Client: A loop glutamate ringed by aromatic antibody side chains marks this site on human collagen alpha-1(XVI), COL16A1.

The target is: GFNLIHRLSLMKTSAIKKIRNPKGPLILRLGAAPVTQPTRRVFPRGLPEEFALVLTLLLKKHTHQKTWYLFQVTDANGYPQISLEVNSQERSLELRAQGQDGDFVSCIFPVPQLFDLRWHKLMLSVAGRVASVHVDCSSASSQPLGPRRPMRPVGHVFLGLDAEQGKPVSFDLQQVHIYCDP

The starting antibody Fv is: VH: QVQLVESGGGLVKPGGSLRLSCAASGFMFSSYWMHWIRQAPGKGLEWVSYILQRNAWTQYADSVKGRFTISRDNAKSSLYLQMNSLRAEDTAVYYCARTFSGKHPFDYWGQGTLVTVSS VL: DIQMTQSPSSLSASVGDRVTITCQASQDISNYLNWYQQKPGKAPKLLIFAASGLHTGVPSRFSGSGSGTDFTFTISGLQPEDIATYYCQQYDDLPYTFGGGTKVEIK

A model of the two together, with the target as the first chain:
């Protein structure tokens, strides 16, 4: 799989605090600086049409009044080719992607368990016309997803971006990976 | 093709109420933030309000806060503005417009509907 | 509120002329600046987004530049159909605010 901690240069970004945990994985405290890189650097051939995104993360109390992009890949004009948006009021995730017909396709996953101020493993799978979300050991929540435009190696990849203000969002991260065969 | 069509404007006395509607077609309405922007006759543009993809999150200009309520019905692809306690300075053409999010432009606008607040 | 000061308020130019309009923000807005064209009796139409991005279908004679507080909009060869009022608009912070407009006329 693709380790996005490496591909987004998180270890080399001095403003991102690294918290050593002798009994577990290193903790990356995000929010002090933007997490972004050109898509061509992160995904030289574009994000695959089918993939799994896996994060181990801790959401913080102050994000409970925010709508923000946990993960986003934009096109050259700054519009998402694909985005995973956290809606903290509804306690849900919304996946949106550019559709084959020039409009967006989307689906919504309730994830109230992410908002308990504890560590969780989140997996998003996109395969064919279906997207699925797992949180920890739960059963997958699956939703139909309309036909999508192929991903292109243009624009930028973002991790943790406020949808209203366009600023970094504070959360803690131990893992973020992309697997090309979900 | 993207279309936004406003309706519900008219003449109303100060202190009165109106409800504006905006009918959307040609795009996935539920995926976009929706806005109201107004323009007093012969004047510039003033942002009034927005609503995110669902009714859970709204923002208003200070000049209308507490008097106007934005809402949407995604099943009907319709945006609404309930305007109460209207004042003469609310006289304007009211446009609906869309954005993908707060950091994207108003890429499509309706033709507007005129609200006149006068004795 | 972020104040947007747009200059000039009006101008007259000949067909084929290069036209320049400026917009100043009262604080740093990065590149969160759009330009709109409004013809009489019509809704505004997006021309430029993110200070310099050309919206789909907009002729290449329109361009924008700048970042921070100072922004410029240019028409490189004025055409008769460009008679309109032009507005800048910031979207860095609420409330979103517009410049006062520039009315462009043909001599």
């Amino acid at each position: 799989g693709f380790n996005l901690i490496h591909r987004l240069s998180l270890m080399k970004t001095s403003a991102i605090k690294k918290i050593r945990n002798p009994k577990g994985p290193l903790i990356l405290r995000l929010g002090a600086a933007p997490v972004t890189q050109p898509t061509r650097r992160v995904f030289p051939r574009g994000l695959p049409e089918e993939f799994a995104l896996v994060l181990t993360l801790l959401l913080k109390k102050h994000t409970h009044q925010k709508t923000w992009y946990l993960f986003q890949v934009t096109d050259a004009n700054g519009y998402p080719q694909i985005s995973l948006e956290v809606n903290s009021q509804e306690r849900s995730l919304e996946l949106r992607a550019q559709g084959q017909d020039g409009d967006f396709v989307s689906c919504i996953f309730p994830v109230p368990q992410l908002f308990d101020l504890r560590w969780h493993k989140l997996m998003l799978s996109v395969a064919g016309r279906v997207a699925s979300v797992h949180v920890d050991c739960s059963s997958a929540s699956s939703q139909p997803l309309g036909p999508r435009r192929p991903m292109r190696p243009v624009g930028h990849v973002f991790l943790g971006l406020d949808a209203e203000q366009g600023k970094p969002v504070s959360f803690d991260l131990q893992q973020v990976h992309i697997y090309c065969d979900p | 093709q993207v279309q936004l069509v406003e309706s519900g404007g008219g003449l109303v006395k100060p202190g009165g109420s109106l409800r504006l509607s905006c009918a959307a077609s040609g795009f996935m309405f539920s995926s976009y933030w929706m806005h109201w922007i107004r323009q007093a006759p012969g004047k510039g543009l003033e942002w009034v309000s927005y609503i995110l993809q669902r009714n859970a999150w709204t923002q208003y200009a200070d000049s209308v806060k507490g008097r106007f309520t934005i809402s949407r019905d995604n099943a009907k692809s319709s945006l609404y503005l309930q305007m109460n306690s209207l004042r003469a300075e609310d006289t304007a053409v009211y446009y609906c417009a869309r954005t993908f999010s707060g950091k994207h432009p108003f890429d499509y606008w309706g033709q507007g509907t005129l609200v006149t607040v006068s004795s | 509120d972020i104040q947007m000061t747009q200059s000039p308020s009006s101008l007259s130019a000949s067909v084929g002329d290069r036209v320049t309009i400026t917009c100043q923000a009262s604080q740093d807005i990065s590149n969160y600046l759009n330009w709109y064209q409004q013809k009489p009796g019509k809704a505004p139409k997006l021309l430029i987004f993110a200070a310099s991005g050309l919206h789909t279908g907009v002729p290449s004679r329109f361009s924008g530049s700048g970042s921070g507080t100072d922004f410029t909009f240019t028409i490189s060869g004025l055409q008769p159909e460009d008679i309109a009022t032009y507005y800048c608009q910031q979207y860095d912070d609420l409330p979103y605010t517009f410049g006062g407009g520039t009315k462009v006329e043909i001599k």

Consultant: That glutamate is Glu164. Numbering is sequential along each chain; antibody residues carry HC (heavy) or LC (light), and unlabelled residues are the target's. Every structure and binding effect we discuss is computed, not measured.

Client: HC Lys103, in CDR-H3, lies against Gln165 and Gly166 and hydrogen-bonds to the Gln165 backbone. Is HC lysine 103 to methionine favourable?

Consultant: No, it is predicted to be strongly unfavourable, with no reliable placement on the target. Methionine offers similar length, but its side chain cannot donate that hydrogen bond, which may explain the loss.

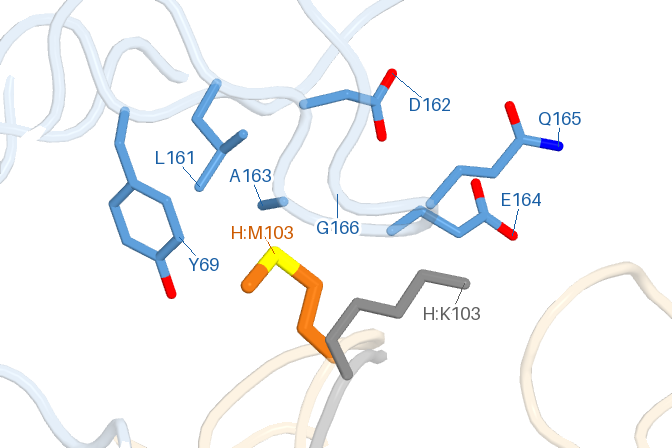
HC lysine 103 to methionine near Gln165 and Gly166, with the old side chain gray, the new orange and target residues blue. The close-ups each come from a single predicted structure, whose polar contacts are dashed; the text follows the consensus of the predictions, so the two can differ.

Client: The backbone of HC Ser31 hydrogen-bonds to Arg96. Is weaker binding predicted for HC serine 31 to isoleucine?

Consultant: Yes, much weaker binding is predicted, and the antibody's placement is uncertain. Isoleucine has the same backbone, so its branched bulk may be the problem.

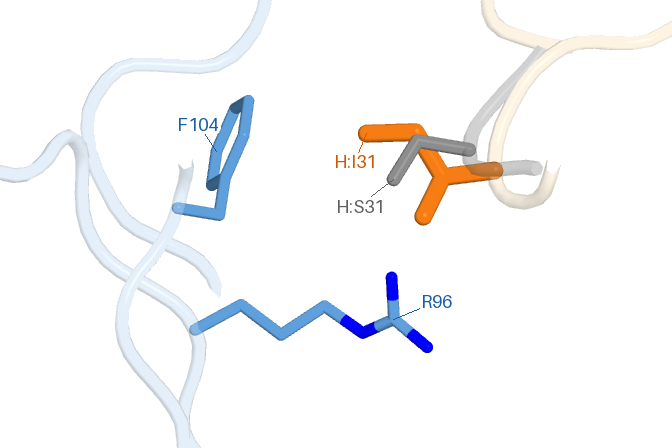
HC serine 31 to isoleucine near Arg96 and Phe104, with the old binder overlaid on the new pose.

Client: HC Ser101 only grazes Tyr69 and Ala163. Should HC serine 101 to leucine be avoided?

Consultant: Yes, predicted binding drops sharply, and no trustworthy complex emerges. Either the added bulk or the missing hydroxyl could be responsible.

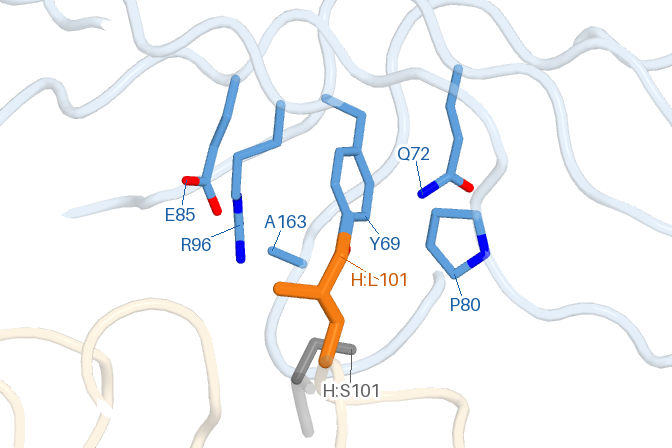
HC serine 101 to leucine near Tyr69, Gln72 and Ala163.

Client: At that same lightly touching position, is modelled binding tighter or looser after HC serine 101 to alanine?

Consultant: Far looser in the prediction, again without a dependable structure. Bulk cannot explain both results, so the hydroxyl probably matters more than its sparse contacts suggest.

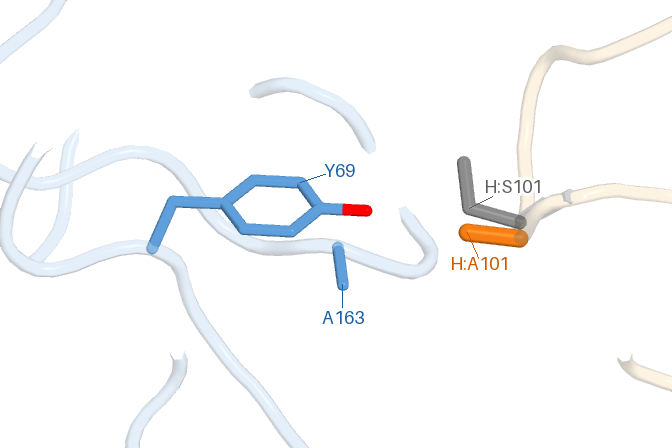
HC serine 101 to alanine beside Tyr69 and Ala163.

Client: HC Tyr50, in CDR-H2, rests against Glu164 and hydrogen-bonds to it. Is HC tyrosine 50 to serine favourable?

Consultant: No, it is computed to be very unfavourable, leaving the binding mode unresolved. Serine is probably too short to reach the glutamate.

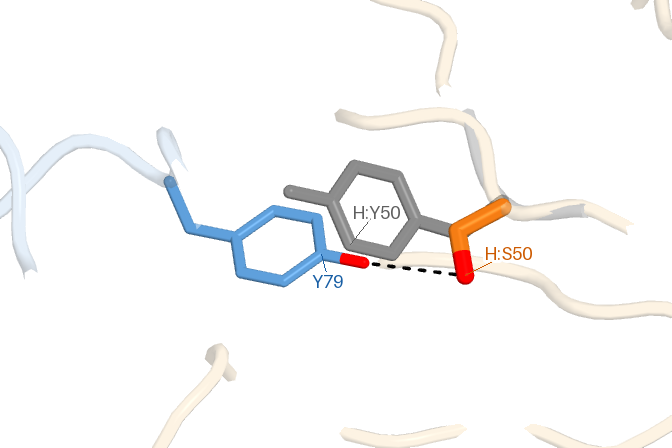
HC tyrosine 50 to serine with Tyr79 drawn, the old binder overlaid on the new pose.

Client: HC Gln59 just brushes Glu164. Would weaker binding be expected from HC glutamine 59 to arginine?

Consultant: No, far better binding is expected. Arginine forms a salt bridge with Glu164, apparently outweighing the loss of HC Trp57's contacts there and HC His104's hydrogen bond to the Gly78 backbone. This design becomes the parent sequence, on which further edits are made.

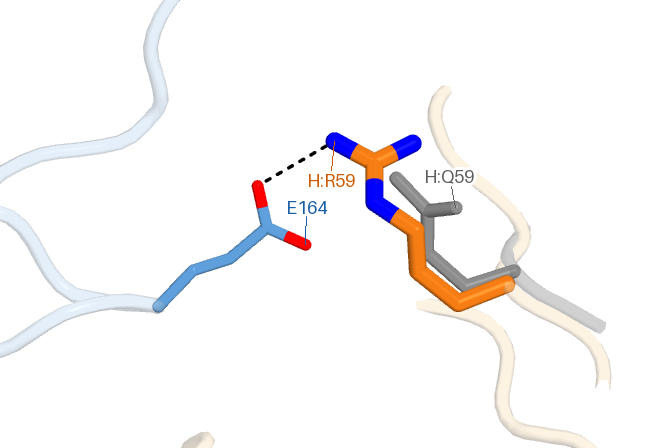
HC glutamine 59 to arginine beside Glu164.

Client: HC His104 now sits against Tyr79 and Pro80. Should HC histidine 104 to isoleucine be avoided?

Consultant: Yes, modelled binding drops. Isoleucine keeps Tyr79 but loses Pro80, and a hydrogen bond from HC Ser101 to Tyr69 disappears. A flat ring probably fits this surface better than a branched chain.

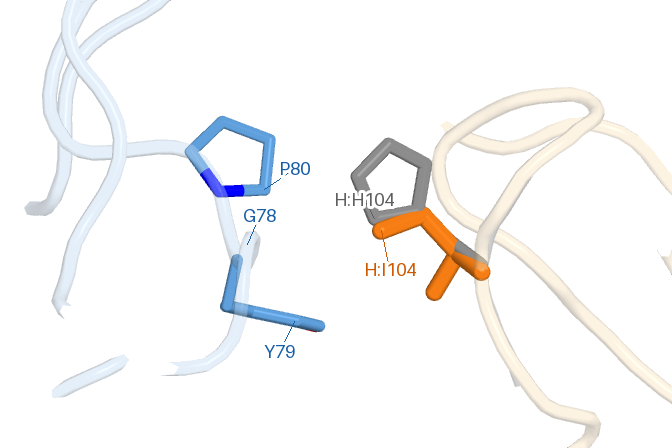
HC histidine 104 to isoleucine near Tyr79 and Pro80.

Client: Near that histidine's contacts, framework residue LC Phe49 touches Asn77. Is predicted binding tighter or looser after HC histidine 104 to tryptophan plus LC phenylalanine 49 to threonine?

Consultant: Neither, really, by prediction. Tryptophan retains Tyr79 and Pro80, threonine meets Tyr79, and LC Ala50 picks up Asn77, while hydrogen bonds to Arg96 and Tyr69 are lost. Gains and losses may cancel, and the parent sequence stays.

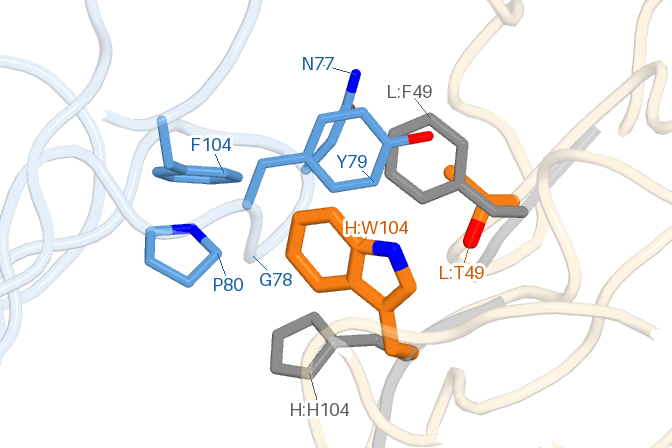
HC histidine 104 to tryptophan and LC phenylalanine 49 to threonine near Asn77, Tyr79 and Pro80.

Client: HC Met28 hydrogen-bonds to Asp103 through its backbone. Is HC methionine 28 to arginine favourable together with HC histidine 104 to tyrosine, over Tyr79 and Pro80?

Consultant: Yes, the pair is predicted to be favourable. Arginine keeps the Asp103 bond and adds one to the Phe104 backbone; tyrosine preserves the ring contacts and hydrogen-bonds to Gln72. Longer polar reach may help at either position, but the credit cannot be divided. Both enter the parent sequence.

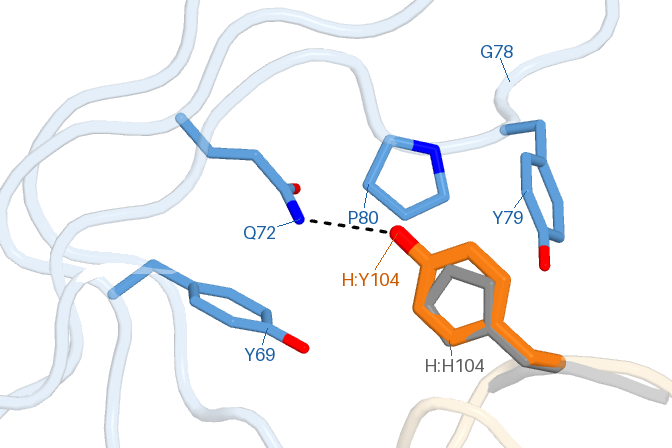
HC histidine 104 to tyrosine near Gln72, Tyr79 and Pro80.

Client: HC Leu52 leans on Thr67, and LC Phe49 on Asn77. Is weaker binding predicted for HC leucine 52 to asparagine with LC phenylalanine 49 to serine?

Consultant: No, comparable binding is predicted. Asparagine only skims Thr67 and Asn87, and serine makes no lasting contact. New packing elsewhere, on Glu94, Asp103 and Phe104, may compensate. Neither edit is kept.

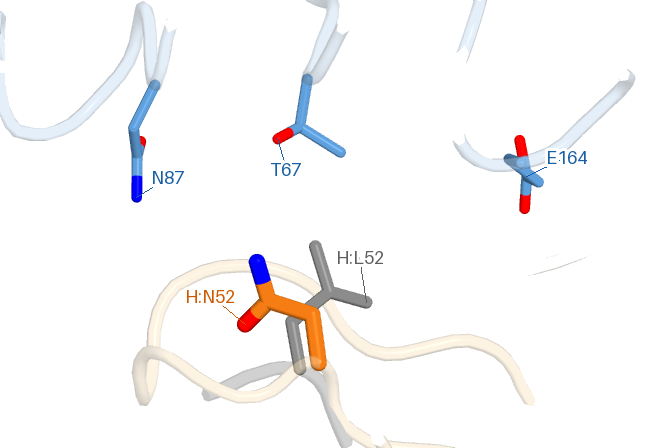
HC leucine 52 to asparagine near Thr67 and Asn87.

Client: HC Tyr50 still hydrogen-bonds to Glu164. Should HC tyrosine 50 to alanine be avoided?

Consultant: Yes, though predicted binding drops only slightly. Alanine loses steady contact with the target. The penalty may be milder than serine's because HC Arg59 now also holds Glu164, but the designs differ in other ways too.

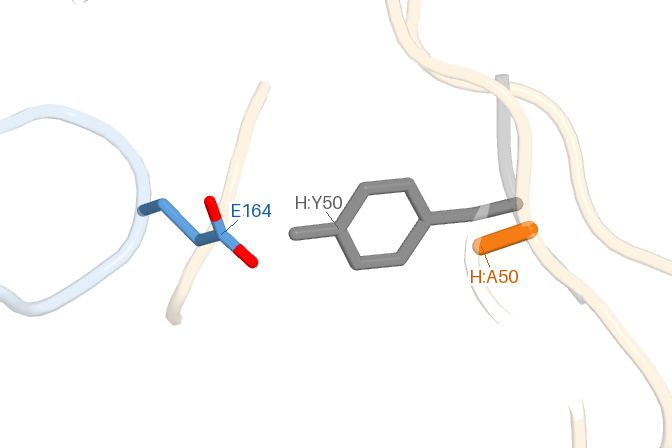
HC tyrosine 50 to alanine beside Glu164.

Client: LC Phe49 rests on Asn77, which LC Gly53 hardly reaches. Tighter or looser computed binding after LC phenylalanine 49 to tryptophan and LC glycine 53 to asparagine?

Consultant: Tighter, as modelled. Tryptophan spans Asn77, Gly78 and Tyr79, while asparagine contacts Asn77 and hydrogen-bonds to its backbone. HC Tyr104 loses its Gln72 bond, but the pair's fuller coverage of this loop plausibly outweighs that. Both join the parent sequence.

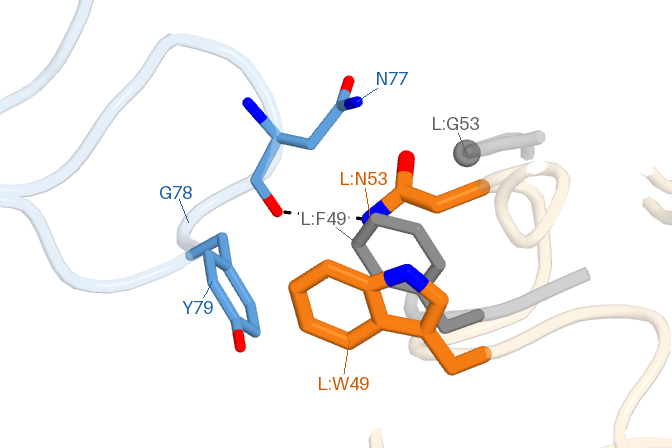
LC phenylalanine 49 to tryptophan and LC glycine 53 to asparagine along Asn77, Gly78 and Tyr79.

Client: HC Gln53 hydrogen-bonds to Glu85 and Glu94. Is HC glutamine 53 to serine favourable?

Consultant: No, it is expected to be unfavourable. Serine merely grazes Asn87 and seems too short to bridge the glutamates. HC Arg28 also loses the salt bridges to Asp101 and Asp103 that it makes in the parent sequence.

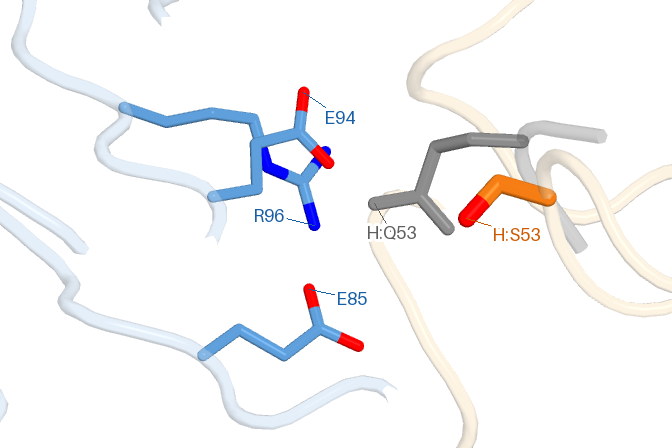
HC glutamine 53 to serine near Glu85 and Glu94.

Client: HC Phe27 brushes Asp103, and HC Trp33 covers Thr67, Ala163 and Glu164. Would weaker binding be expected from HC phenylalanine 27 to lysine with HC tryptophan 33 to arginine?

Consultant: Yes, far weaker binding is predicted, with no credible bound arrangement. Losing either ring could disrupt packing or the shape of CDR-H1, even with acidic partners near the new charges.

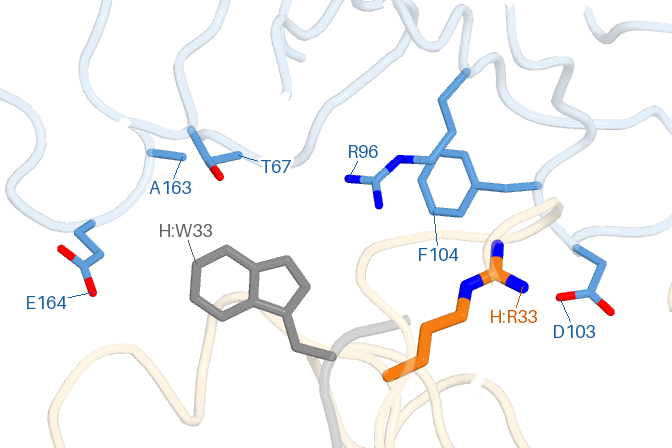
HC tryptophan 33 to arginine near Thr67, Ala163 and Glu164.

Client: Which design is best overall?

Consultant: The one combining HC Arg28, HC Arg59, HC Tyr104, LC Trp49 and LC Asn53. It is predicted to bind far better than the start, with a confidently modelled interface.

Its sequence is: VH: QVQLVESGGGLVKPGGSLRLSCAASGFRFSSYWMHWIRQAPGKGLEWVSYILQRNAWTRYADSVKGRFTISRDNAKSSLYLQMNSLRAEDTAVYYCARTFSGKYPFDYWGQGTLVTVSS VL: DIQMTQSPSSLSASVGDRVTITCQASQDISNYLNWYQQKPGKAPKLLIWAASNLHTGVPSRFSGSGSGTDFTFTISGLQPEDIATYYCQQYDDLPYTFGGGTKVEIK

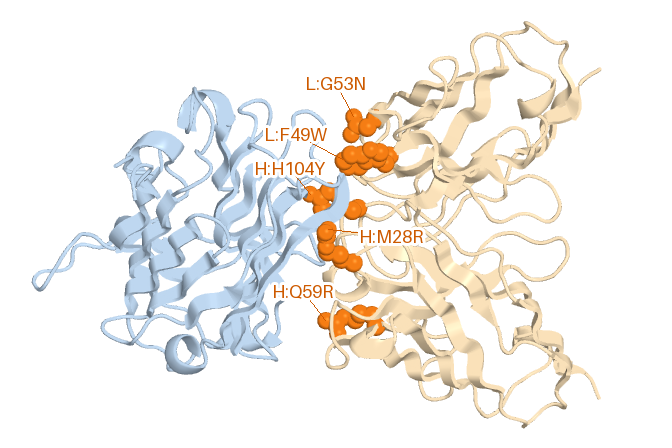
The final complex, target pale blue and binder pale orange, with side chains that differ from the start as orange spheres.

Client: What does this target want from a binder?

Consultant: The predictions favour long, positive or hydrogen-bonding side chains facing its acids. The clearest gain is HC Arg59 at Glu164, alongside HC Tyr50. HC Gln53 bridges Glu85 and Glu94, and HC Arg28 meets Asp101 and Asp103.

On the loop from Asn77 to Pro80, they favour rings and a backbone hydrogen-bond partner: HC Tyr104, LC Trp49 and LC Asn53, although these, like HC Arg28, arrive in paired edits. HC Arg54, HC Trp57 and HC Phe100 also carry the modelled interface, but are never varied.

They favour keeping HC Ser31 small, the hydroxyl of HC Ser101, the amine of HC Lys103 and probably the ring of HC Trp33. They disfavour swapping polar contacts for aliphatic side chains, shortening residues that reach the glutamates, and trading the rings of HC Phe27 and HC Trp33 together for positive charge.